# Mutating an Antibody Fv Against a Bacterial Transposase Family Protein

The target is a transposase family protein from Bacteria: MNYEASKQLTDARFKRLVGVQRTTFEEMLAVLKTDYQLKHAKGGRKPKLSLEDLLMATLQYVREYRTYEQIAAD

The starting design is an antibody Fv, with VH called HC and VL called LC, each numbered sequentially from its first residue: VH: QVQLQQWGAGLLKPSETLSLTCAVYGGSLSNYSWSWIRQPPGKGLEWIGEIDTDENSGYNPSLKSRVTISVDTSKNQFSLKLSSVTAADTAVYYCARTPLGGQNYDLINWGQGTLVTVSS VL: DVVMTQSPLSLPVTPGEPASISCRSSQSLLFFNGQTYLDWYLQKPGQSPQLLIYLASKRFSGVPDRFSGSGSGTDFTLKISRVEAEDVGVYYCMQGLEEPDTFGQGTKVEIK

This is the structural model for those sequences.
């Protein structure tokens, strides 16, 4: 399931898989797209991952760390 | 250790409302999804639905018109209501915990189960 | 709904021997974060289900290393390298990608 297909998920399921609400993800993505365009307006290198994939990988890393700490503290 | 303890009425008549509560000990409700799953006697598992503390909920389409899952953060509990029960709703009902986010442990803690019997 | 199909449904085993359980999903369980949302649960006699394997291949905390999960896309396998008497019960695969969560029919593992 790619990012475009994930739009068919319920908001509850998206938050369960991603760790943030869909609207929050989209706001973060908009900020990242704007920042990327400003930094690479001169024809800089294209990232290996889409900005959506990069944002998802970052969120997954942060959530994995926090969940691990919570389970270990139990 | 996080532990889930569940309770509710075990014997119902047709058309009544099933009501179960799950209490969470040794942990917070925040940052988790809270689920109900059922198992008819001698049969497999069926997911009923889930809720988080921001009240994002999801329900099995087969049950959605009859099911409500609620959270009570002040009591560290969540609950299941299933209206208009029939004999087909006879099952062991489980509550369960899922961490939110991308590493995605799924149903990592389960309650002890509650047998609910609906008379024929 | 995503349909989960297990094979075999009954698996008599001799302690000390390997065991293998297959699970097939009606669609891919891969999400765009690179993870595959397939779990394995064990329900021992008279107990609640317990998580064994998550994300197709990762062992949950406290699960012995004789349990291993593999597979991708739509085809998955749980292996027990050396079955012990405490491993008896019903094994379920589950997909957690699309709502509703759906389980396989279960595989009953018992001592012959």
């Amino acid at each position: 399931m790619n990012y475009e297909a994930s739009k068919q998920l319920t908001d509850a399921r998206f938050k369960r898989l991603v760790g943030v609400q869909r609207t929050t993800f989209e706001e973060m993505l908009a900020v990242l797209k704007t920042d990327y365009q400003l930094k690479h307006a001169k024809g800089g290198r294209k990232p290996k991952l889409s900005l959506e994939d990069l944002l998802m990988a970052t969120l997954q890393y942060v959530r994995e760390y926090r969940t691990y700490e919570q389970i270990a503290a139990d | 250790q996080v532990q889930l303890q569940q309770w509710g009425a075990g014997l119902l008549k047709p058309s009544e409302t099933l009501s179960l509560t799950c209490a969470v000990y040794g942990g917070s409700l925040s940052n988790y999804s809270w689920s109900w799953i059922r198992q008819p006697p001698g049969k497999g598992l069926e997911w009923i639905g889930e809720i988080d503390t921001d009240e994002n909920s999801g329900y099995n389409p087969s049950l959605k018109s009859r099911v409500t899952i609620s959270v009570d953060t002040s009591k560290n509990q969540f609950s299941l209501k299933l209206s208009s029960v029939t004999a087909a709703d006879t099952a062991v009902y489980y509550c369960a915990r899922t961490p939110l986010g991308g590493q995605n442990y799924d149903l990592i803690n389960w309650g002890q189960g509650t047998l609910v019997t609906v008379s024929s | 709904d995503v349909v989960m199909t297990q094979s075999p449904l009954s698996l008599p085993v001799t302690p000390g021997e390997p065991a293998s359980i297959s699970c097939r999903s009606s669609q891919s369980l891969l999400f765009f974060n690179g993870q595959t949302y397939l779990d394995w649960y064990l329900q021992k006699p008279g107990q609640s289900p317990q998580l064994l394997i998550y994300l197709a291949s990762k062992r949950f905390s406290g699960v012995p290393d004789r349990f291993s999960g593999s597979g991708s896309g739509t085809d998955f396998t749980l292996k027990i390298s050396r079955v012990e008497a405490e491993d008896v019960g019903v094994y379920y695969c589950m997909q957690g990608l699309e709502e509703p969560d759906t389980f396989g029919q279960g595989t009953k593992v018992e001592i012959k």

Every structure and effect described here is a structural model's prediction, likely but not verified by experiment.

## HC Pro99Glu / LC Glu99Arg

Q: Two loops change at once here, CDR-H3 at HC Pro99 and CDR-L3 at LC Glu99. What happens when the first becomes glutamate and the second arginine?

A: The predicted effect is strongly negative, and the starting design stays the incumbent. In it, HC Pro99 packs against the target's Thr67, while LC Glu99 hydrogen-bonds to and packs on the target's Thr10. The model finds no reliable placement for the mutant, so its new contacts can't be read. One likely problem is charge: LC Arg99 puts a positive side chain near the target's Arg13 and Arg16. The two mutations were not separated, so the loss can't be assigned to either.

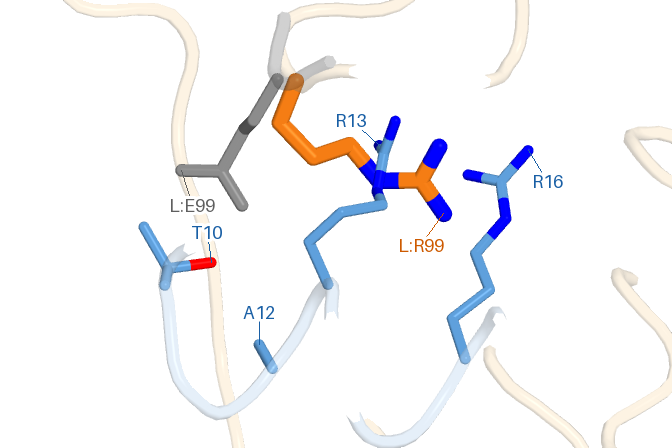
LC Glu99Arg laid onto the earlier design's pose, with the old side chain in gray, the new one in orange and the target's Thr10, Ala12, Arg13 and Arg16 in blue. Here and below, any dashes link polar atoms that lie close in one sampled model; a bond that most other predictions lack is treated as absent in the text.

## HC Ser57Ala / HC Gly58Asp

Q: HC Ser57 and Gly58 are neighbors in CDR-H2. How does the design respond when they become alanine and aspartate?

A: Computed binding goes down sharply, and the incumbent is unchanged. Before the mutations, both residues only graze the target's Ala12, so little direct contact is at stake. The mutant again has no pose worth trusting. The known contacts don't account for so large a loss, and the pair doesn't show which mutation matters more.

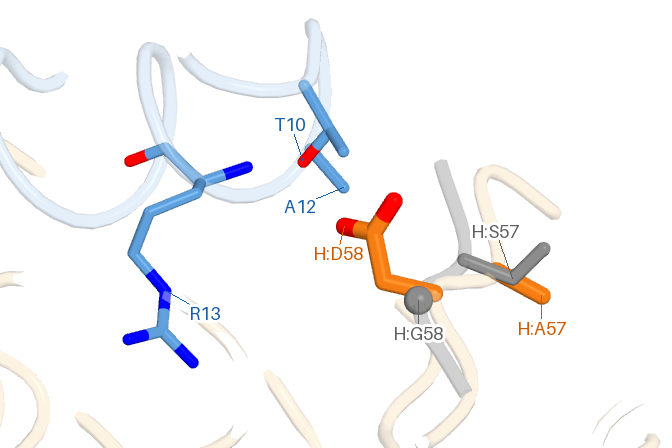
HC Ser57Ala and HC Gly58Asp laid onto the earlier design's pose, near the target's Thr10, Ala12 and Arg13.

## LC Glu99Asp

Q: At LC position 99 in CDR-L3, aspartate keeps the negative charge of glutamate on a shorter side chain. Is that an even trade?

A: No, there is a predicted loss, plain but not drastic, and glutamate stays. This is puzzling on contacts alone. Asp99 keeps the hydrogen bond to the target's Thr10 and adds a salt bridge with its Arg13, while LC Leu97 newly packs on the target's Met1. What disappears is the packing of residue 99 on Thr10, which seems a small price. The contacts do not explain the result.

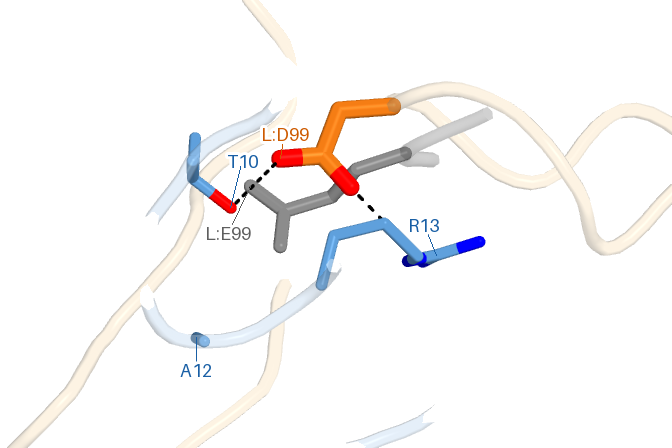
LC Glu99Asp beside the target's Thr10, Ala12 and Arg13.

## HC Ser33Phe

Q: HC Ser33, in CDR-H1, is a small polar residue. What does a large aromatic one do in its place?

A: The predicted effect is positive, so Ser33Phe is carried forward in a new incumbent. Ser33 has no steady contact with the target, whereas Phe33 packs on the target's Ala12, Lys15 and Arg16. The likely reason is that a broad nonpolar ring covers surface the serine left unused. Elsewhere, LC Leu97 packs on the target's Met1 and the backbone of LC Glu98 hydrogen-bonds to Arg13, while HC Leu100 gives up its packing on Arg16.

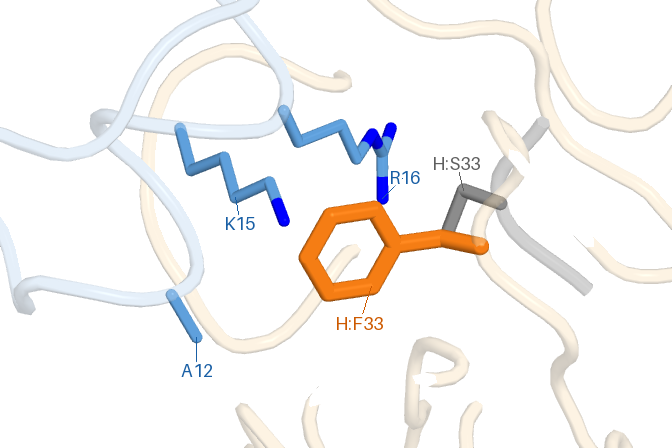
HC Ser33Phe with the target's Ala12, Lys15 and Arg16.

## HC Leu100Ile / LC Glu98Gln

Q: One mutation reshapes a nonpolar side chain in CDR-H3, and the other removes a negative charge in CDR-L3. Where does the pair leave the design?

A: Computed binding is about level, so neither mutation is kept. HC Leu100 packs on the target's Lys15; Ile100 does too, and adds packing on Gly19 and a backbone hydrogen bond to Arg63. LC Gln98 still packs on the target's Met1, as Glu98 did, but the backbone hydrogen bond to Arg13 is gone. HC Asn56 also gains a hydrogen bond to the target's Gln21. These gains and losses may roughly cancel.

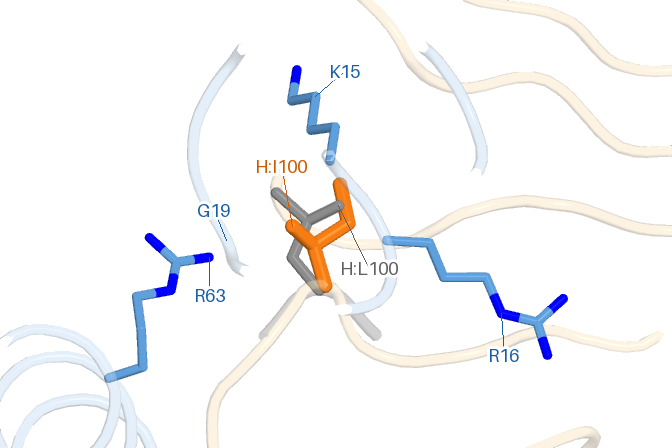
HC Leu100Ile near the target's Lys15, Arg16, Gly19 and Arg63.

## HC Phe33Gln / LC Phe32Lys

Q: Two aromatic residues, HC Phe33 in CDR-H1 and LC Phe32 in CDR-L1, become glutamine and lysine. Can polar side chains stand in for them?

A: Not as a pair: the model predicts a large loss, and both phenylalanines remain. HC Phe33 packs on the target's Ala12, Lys15 and Arg16. LC Phe32 packs on Asn2, Tyr3, Ser6 and Met56, and its backbone pairs with that of Met1. The mutant has no dependable pose to compare. Swapping two nonpolar rings for polar or charged groups probably costs much of that packing, but the damage can't be divided between them.

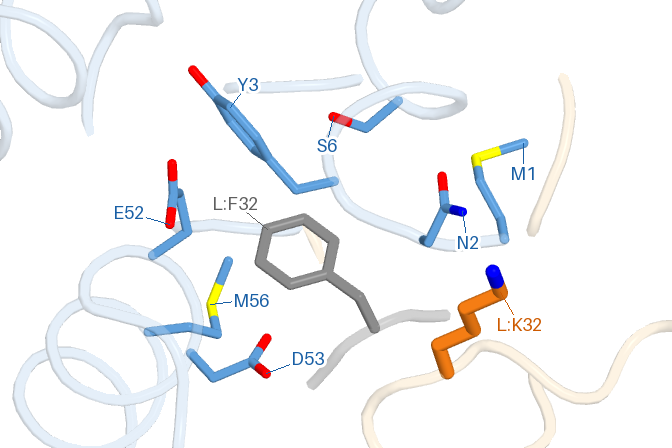
LC Phe32Lys laid onto the earlier design's pose, among the target's Met1, Asn2, Tyr3, Ser6, Glu52, Asp53 and Met56.

## HC Asn104Val / LC Phe31Leu

Q: HC Asn104 in CDR-H3 becomes valine, and LC Phe31 in CDR-L1 becomes the smaller leucine. Does the design tolerate this?

A: It does more than that: computed binding goes up, and both mutations join HC Ser33Phe in the incumbent. HC residue 104 has no steady contact with the target before or after. LC Phe31 packs on the target's Met1, Ser6, Leu9, Leu17 and Val18, and Leu31 keeps only Met1 and Leu17. Meanwhile its neighbor LC Phe32 picks up Phe14 and Val18 while losing Met56. A smaller residue 31 may let Phe32 settle better, though this mutant alone can't say which mutation helps.

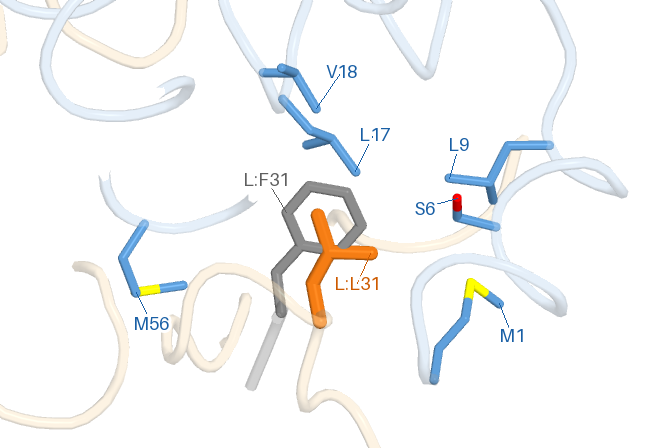
LC Phe31Leu with the target's Met1, Ser6, Leu9, Leu17, Val18 and Met56.

## HC Asp52Leu / LC Phe32Leu

Q: HC Asp52 in CDR-H2 loses its charge, and LC Phe32 in CDR-L1 loses its ring, both to leucine. How much does that matter?

A: The predicted effect is negative, and the incumbent stands. HC Asp52 forms a salt bridge with the target's Lys15; Leu52 packs on Gly19 instead. LC Phe32 packs on eight target residues, including Tyr3, Phe14, Phe25, Leu55 and Leu59, while Leu32 touches only Gln8. The binder also sits differently, so these are not like-for-like contacts. Losing a charge pair and an aromatic ring together plausibly hurts, in unknown shares.

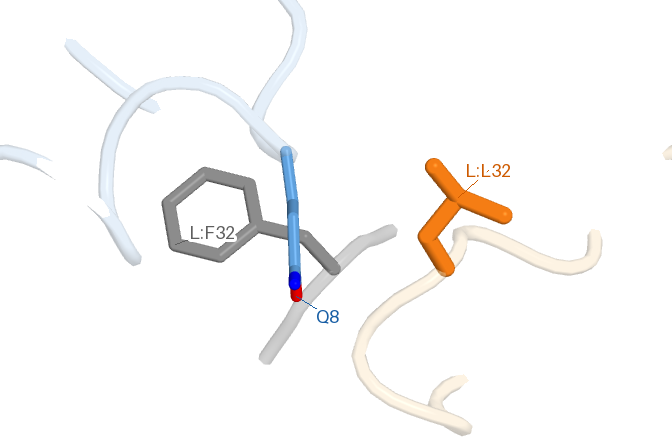
LC Phe32Leu near the target's Gln8, with the old binder laid onto the new pose.

## HC Leu100Ile / LC Leu31Phe

Q: Isoleucine returns at HC position 100, this time alongside phenylalanine at LC position 31, the residue the starting design had. What does the incumbent make of them?

A: A predicted loss, so both leucines stay. HC Ile100 packs on the target's Lys15 and Gly19 but drops Arg66. LC Phe31 regains Ser6, Leu9 and Val18 beside Met1 and Leu17, yet LC Phe32 lets go of Phe14, Val18 and Leu55. HC Asp106 even gains a salt bridge with Arg16. More contacts at residue 31 do not bring better computed binding, perhaps because the larger ring disturbs Phe32.

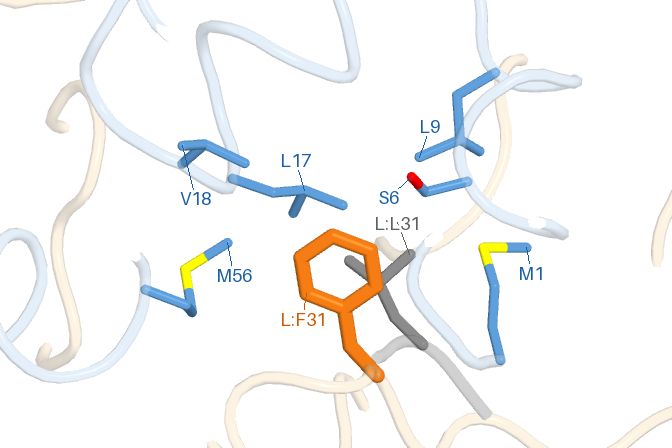
LC Leu31Phe with the target's Met1, Ser6, Leu9, Leu17, Val18 and Met56.

## HC Gly58Ser / HC Leu100Ile

Q: Here HC Leu100Ile comes with a small polar residue at HC position 58 in CDR-H2. Which way does the balance tip?

A: Neither way; computed binding is essentially flat, and the incumbent carries on. Gly58 has no steady contact, and Ser58 merely brushes the target's Ala12. Ile100 keeps the packing of Leu100 on Lys15 and Arg66 and adds Gly19. LC Glu99 packs on Thr10 again, but the backbone hydrogen bond from LC Glu98 to Arg13 is lost. Leucine and isoleucine are similar in size and polarity, which fits the small change.

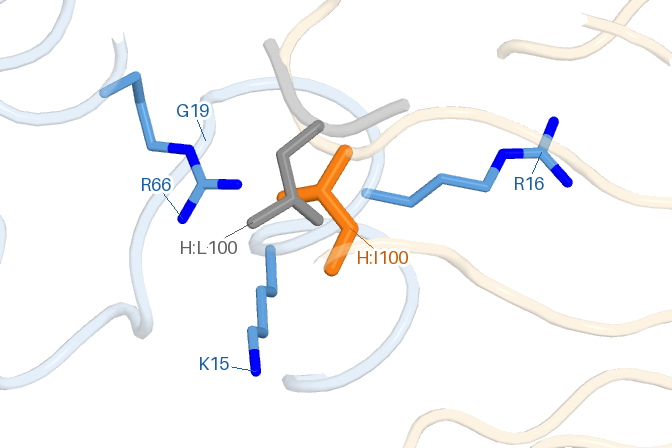
HC Leu100Ile near the target's Lys15, Arg16, Gly19 and Arg66.

## LC Leu31Phe

Q: What does phenylalanine at LC position 31 do when nothing else changes?

A: On its own it gives a predicted loss, so Leu31 is retained. Phe31 again packs on more of the target, adding Ser6, Leu9 and Val18 to Met1 and Leu17. In exchange, LC Phe32 loses Phe14, HC Asn31 loses its hydrogen bond to Arg66, and HC Leu100 loses its packing on that same arginine. The bulkier ring probably gains local contact at the expense of its surroundings.

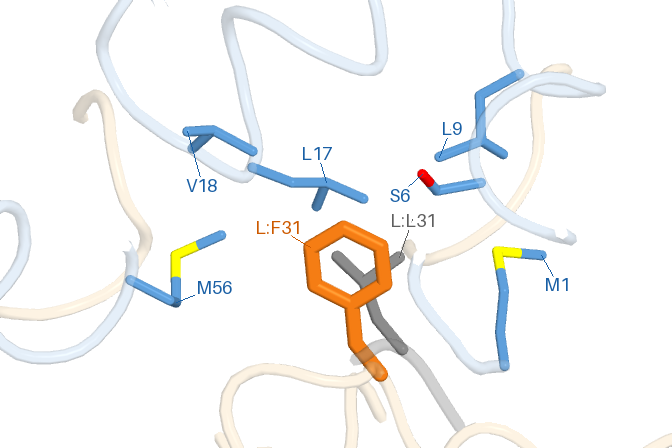
LC Leu31Phe, made alone, with the target's Met1, Ser6, Leu9, Leu17, Val18 and Met56.

## LC Glu99Asp, in the current incumbent

Q: Aspartate at LC position 99 was tried on the starting design. What does it do now that HC Phe33, HC Val104 and LC Leu31 are in place?

A: This time there is no clear predicted change, and Glu99 is kept. Asp99 holds the hydrogen bond to the target's Thr10 and again adds a salt bridge with Arg13. HC Leu100 gains packing on Gly19, but HC Asn31 loses its hydrogen bond to Arg66. That loss may offset the new salt bridge.

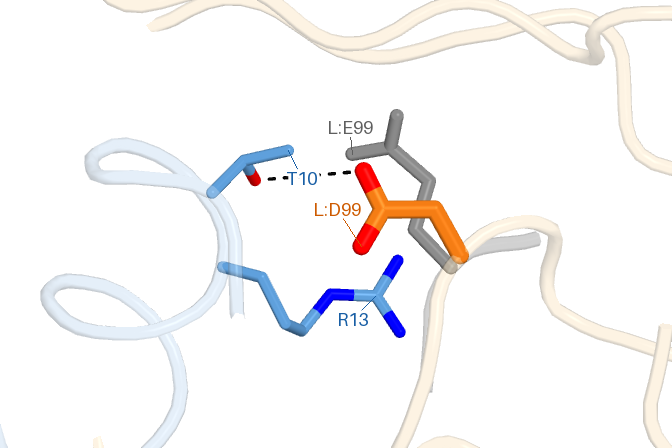
LC Glu99Asp in the current incumbent, beside the target's Thr10 and Arg13.

## HC Val104Asn

Q: HC Val104 arrived together with LC Leu31. What if position 104 alone goes back to asparagine?

A: Computed binding hardly moves, and valine stays. Neither side chain has a steady contact with the target, and the only recorded difference is that LC Phe32 no longer packs on Leu55. Since restoring LC Phe31 alone does cost predicted binding, the earlier gain seems to come mostly from LC Phe31Leu.

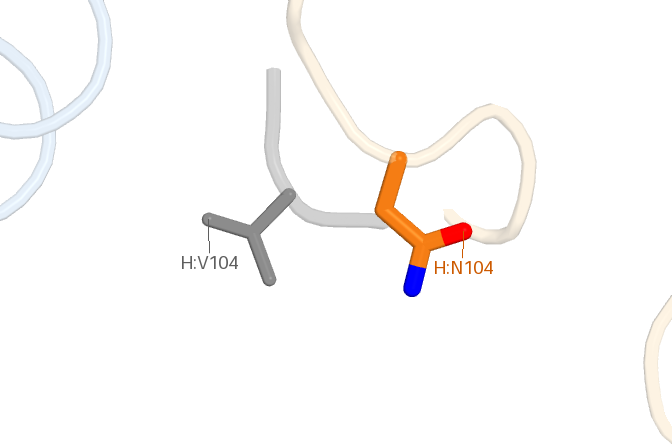
HC Val104Asn, with the old binder laid onto the new pose and no target residue close enough to be drawn.

## HC Gly101Tyr / LC Phe32Leu

Q: CDR-H3 takes on a large side chain at HC Gly101, while leucine replaces LC Phe32 in CDR-L1. Does the interface hold?

A: It does not: the predicted effect is heavily negative, and the incumbent remains. HC Gly101 pairs backbone to backbone with the target's Arg16, and a bulky tyrosine may not fit so close to it. LC Phe32 supplies the broad nonpolar packing already described. No trustworthy pose emerges for the mutant, and the two mutations can't be told apart.

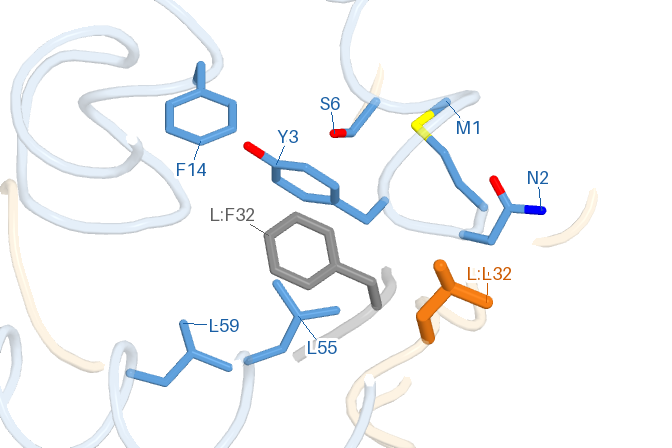
LC Phe32Leu laid onto the earlier design's pose, with the target's Met1, Asn2, Tyr3, Ser6, Phe14, Leu55 and Leu59.

## HC Asp54Tyr / LC Leu31Tyr

Q: Tyrosine replaces both HC Asp54 in CDR-H2 and LC Leu31 in CDR-L1. How does the design take two new aromatic rings?

A: Badly, with a large predicted loss, so neither is adopted. HC Asp54 forms a salt bridge with the target's Lys15, which a neutral tyrosine can't replace. LC Leu31 packs on Met1 and Leu17. The mutant's pose is too uncertain to show what its tyrosines touch, and the blame can't be split.

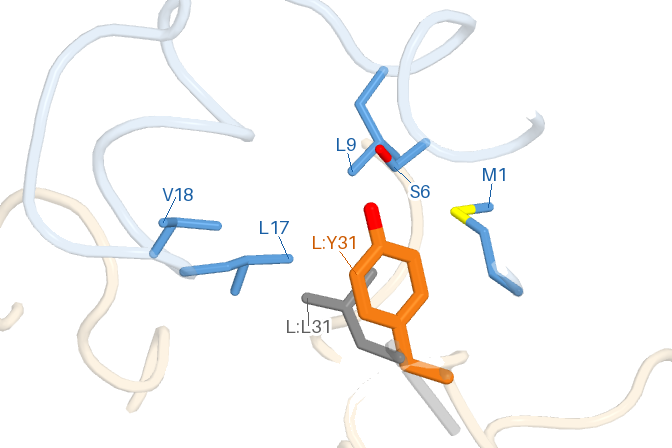
LC Leu31Tyr laid onto the earlier design's pose, with the target's Met1, Ser6, Leu9, Leu17 and Val18.

## The final design

The best design overall carries HC Ser33Phe, HC Asn104Val and LC Phe31Leu. Its computed binding is far better than the starting design's, though the model is only moderately confident in the interface.

Final sequence: VH: QVQLQQWGAGLLKPSETLSLTCAVYGGSLSNYFWSWIRQPPGKGLEWIGEIDTDENSGYNPSLKSRVTISVDTSKNQFSLKLSSVTAADTAVYYCARTPLGGQVYDLINWGQGTLVTVSS VL: DVVMTQSPLSLPVTPGEPASISCRSSQSLLLFNGQTYLDWYLQKPGQSPQLLIYLASKRFSGVPDRFSGSGSGTDFTLKISRVEAEDVGVYYCMQGLEEPDTFGQGTKVEIK

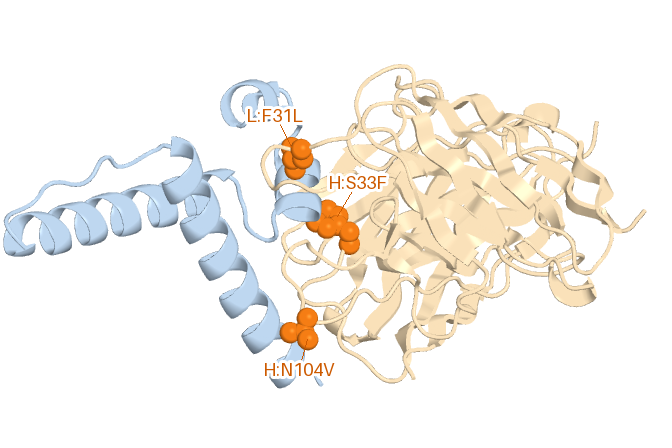
The whole final complex, with the target in pale blue, the binder in pale orange and the side chains that differ from the start as orange spheres.

## What this target wants from a binder

The target offers a positively charged patch, Arg13, Lys15 and Arg16, beside a nonpolar one that includes Met1, Phe14, Leu17, Val18, Phe25, Leu55 and Leu59.

For the charged patch, the predictions favor acidic side chains. HC Glu50, Asp52 and Asp54 and LC Asp101 all form salt bridges there. Replacing Asp52 or Asp54 came with losses, though always beside a second mutation. HC position 33 favors phenylalanine, the clearest single gain; glutamine there was tried only in a failing pair.

For the nonpolar patch, LC position 32 appears to need phenylalanine. Lysine and leucine both came with losses, again never alone. Next to it, LC position 31 favors leucine over the larger phenylalanine, and tyrosine fared badly in a pair.

Other positions are more forgiving. Leucine and isoleucine look interchangeable at HC 100, and HC 104 tolerates valine or asparagine. LC 99 suits glutamate, with aspartate equal at best.

The predictions advise against arginine at LC 99, tyrosine at HC 101 and aspartate at HC 58, but each was seen only in a pair. The broader caution is that extra contacts did not always mean better computed binding, as LC Phe31 shows.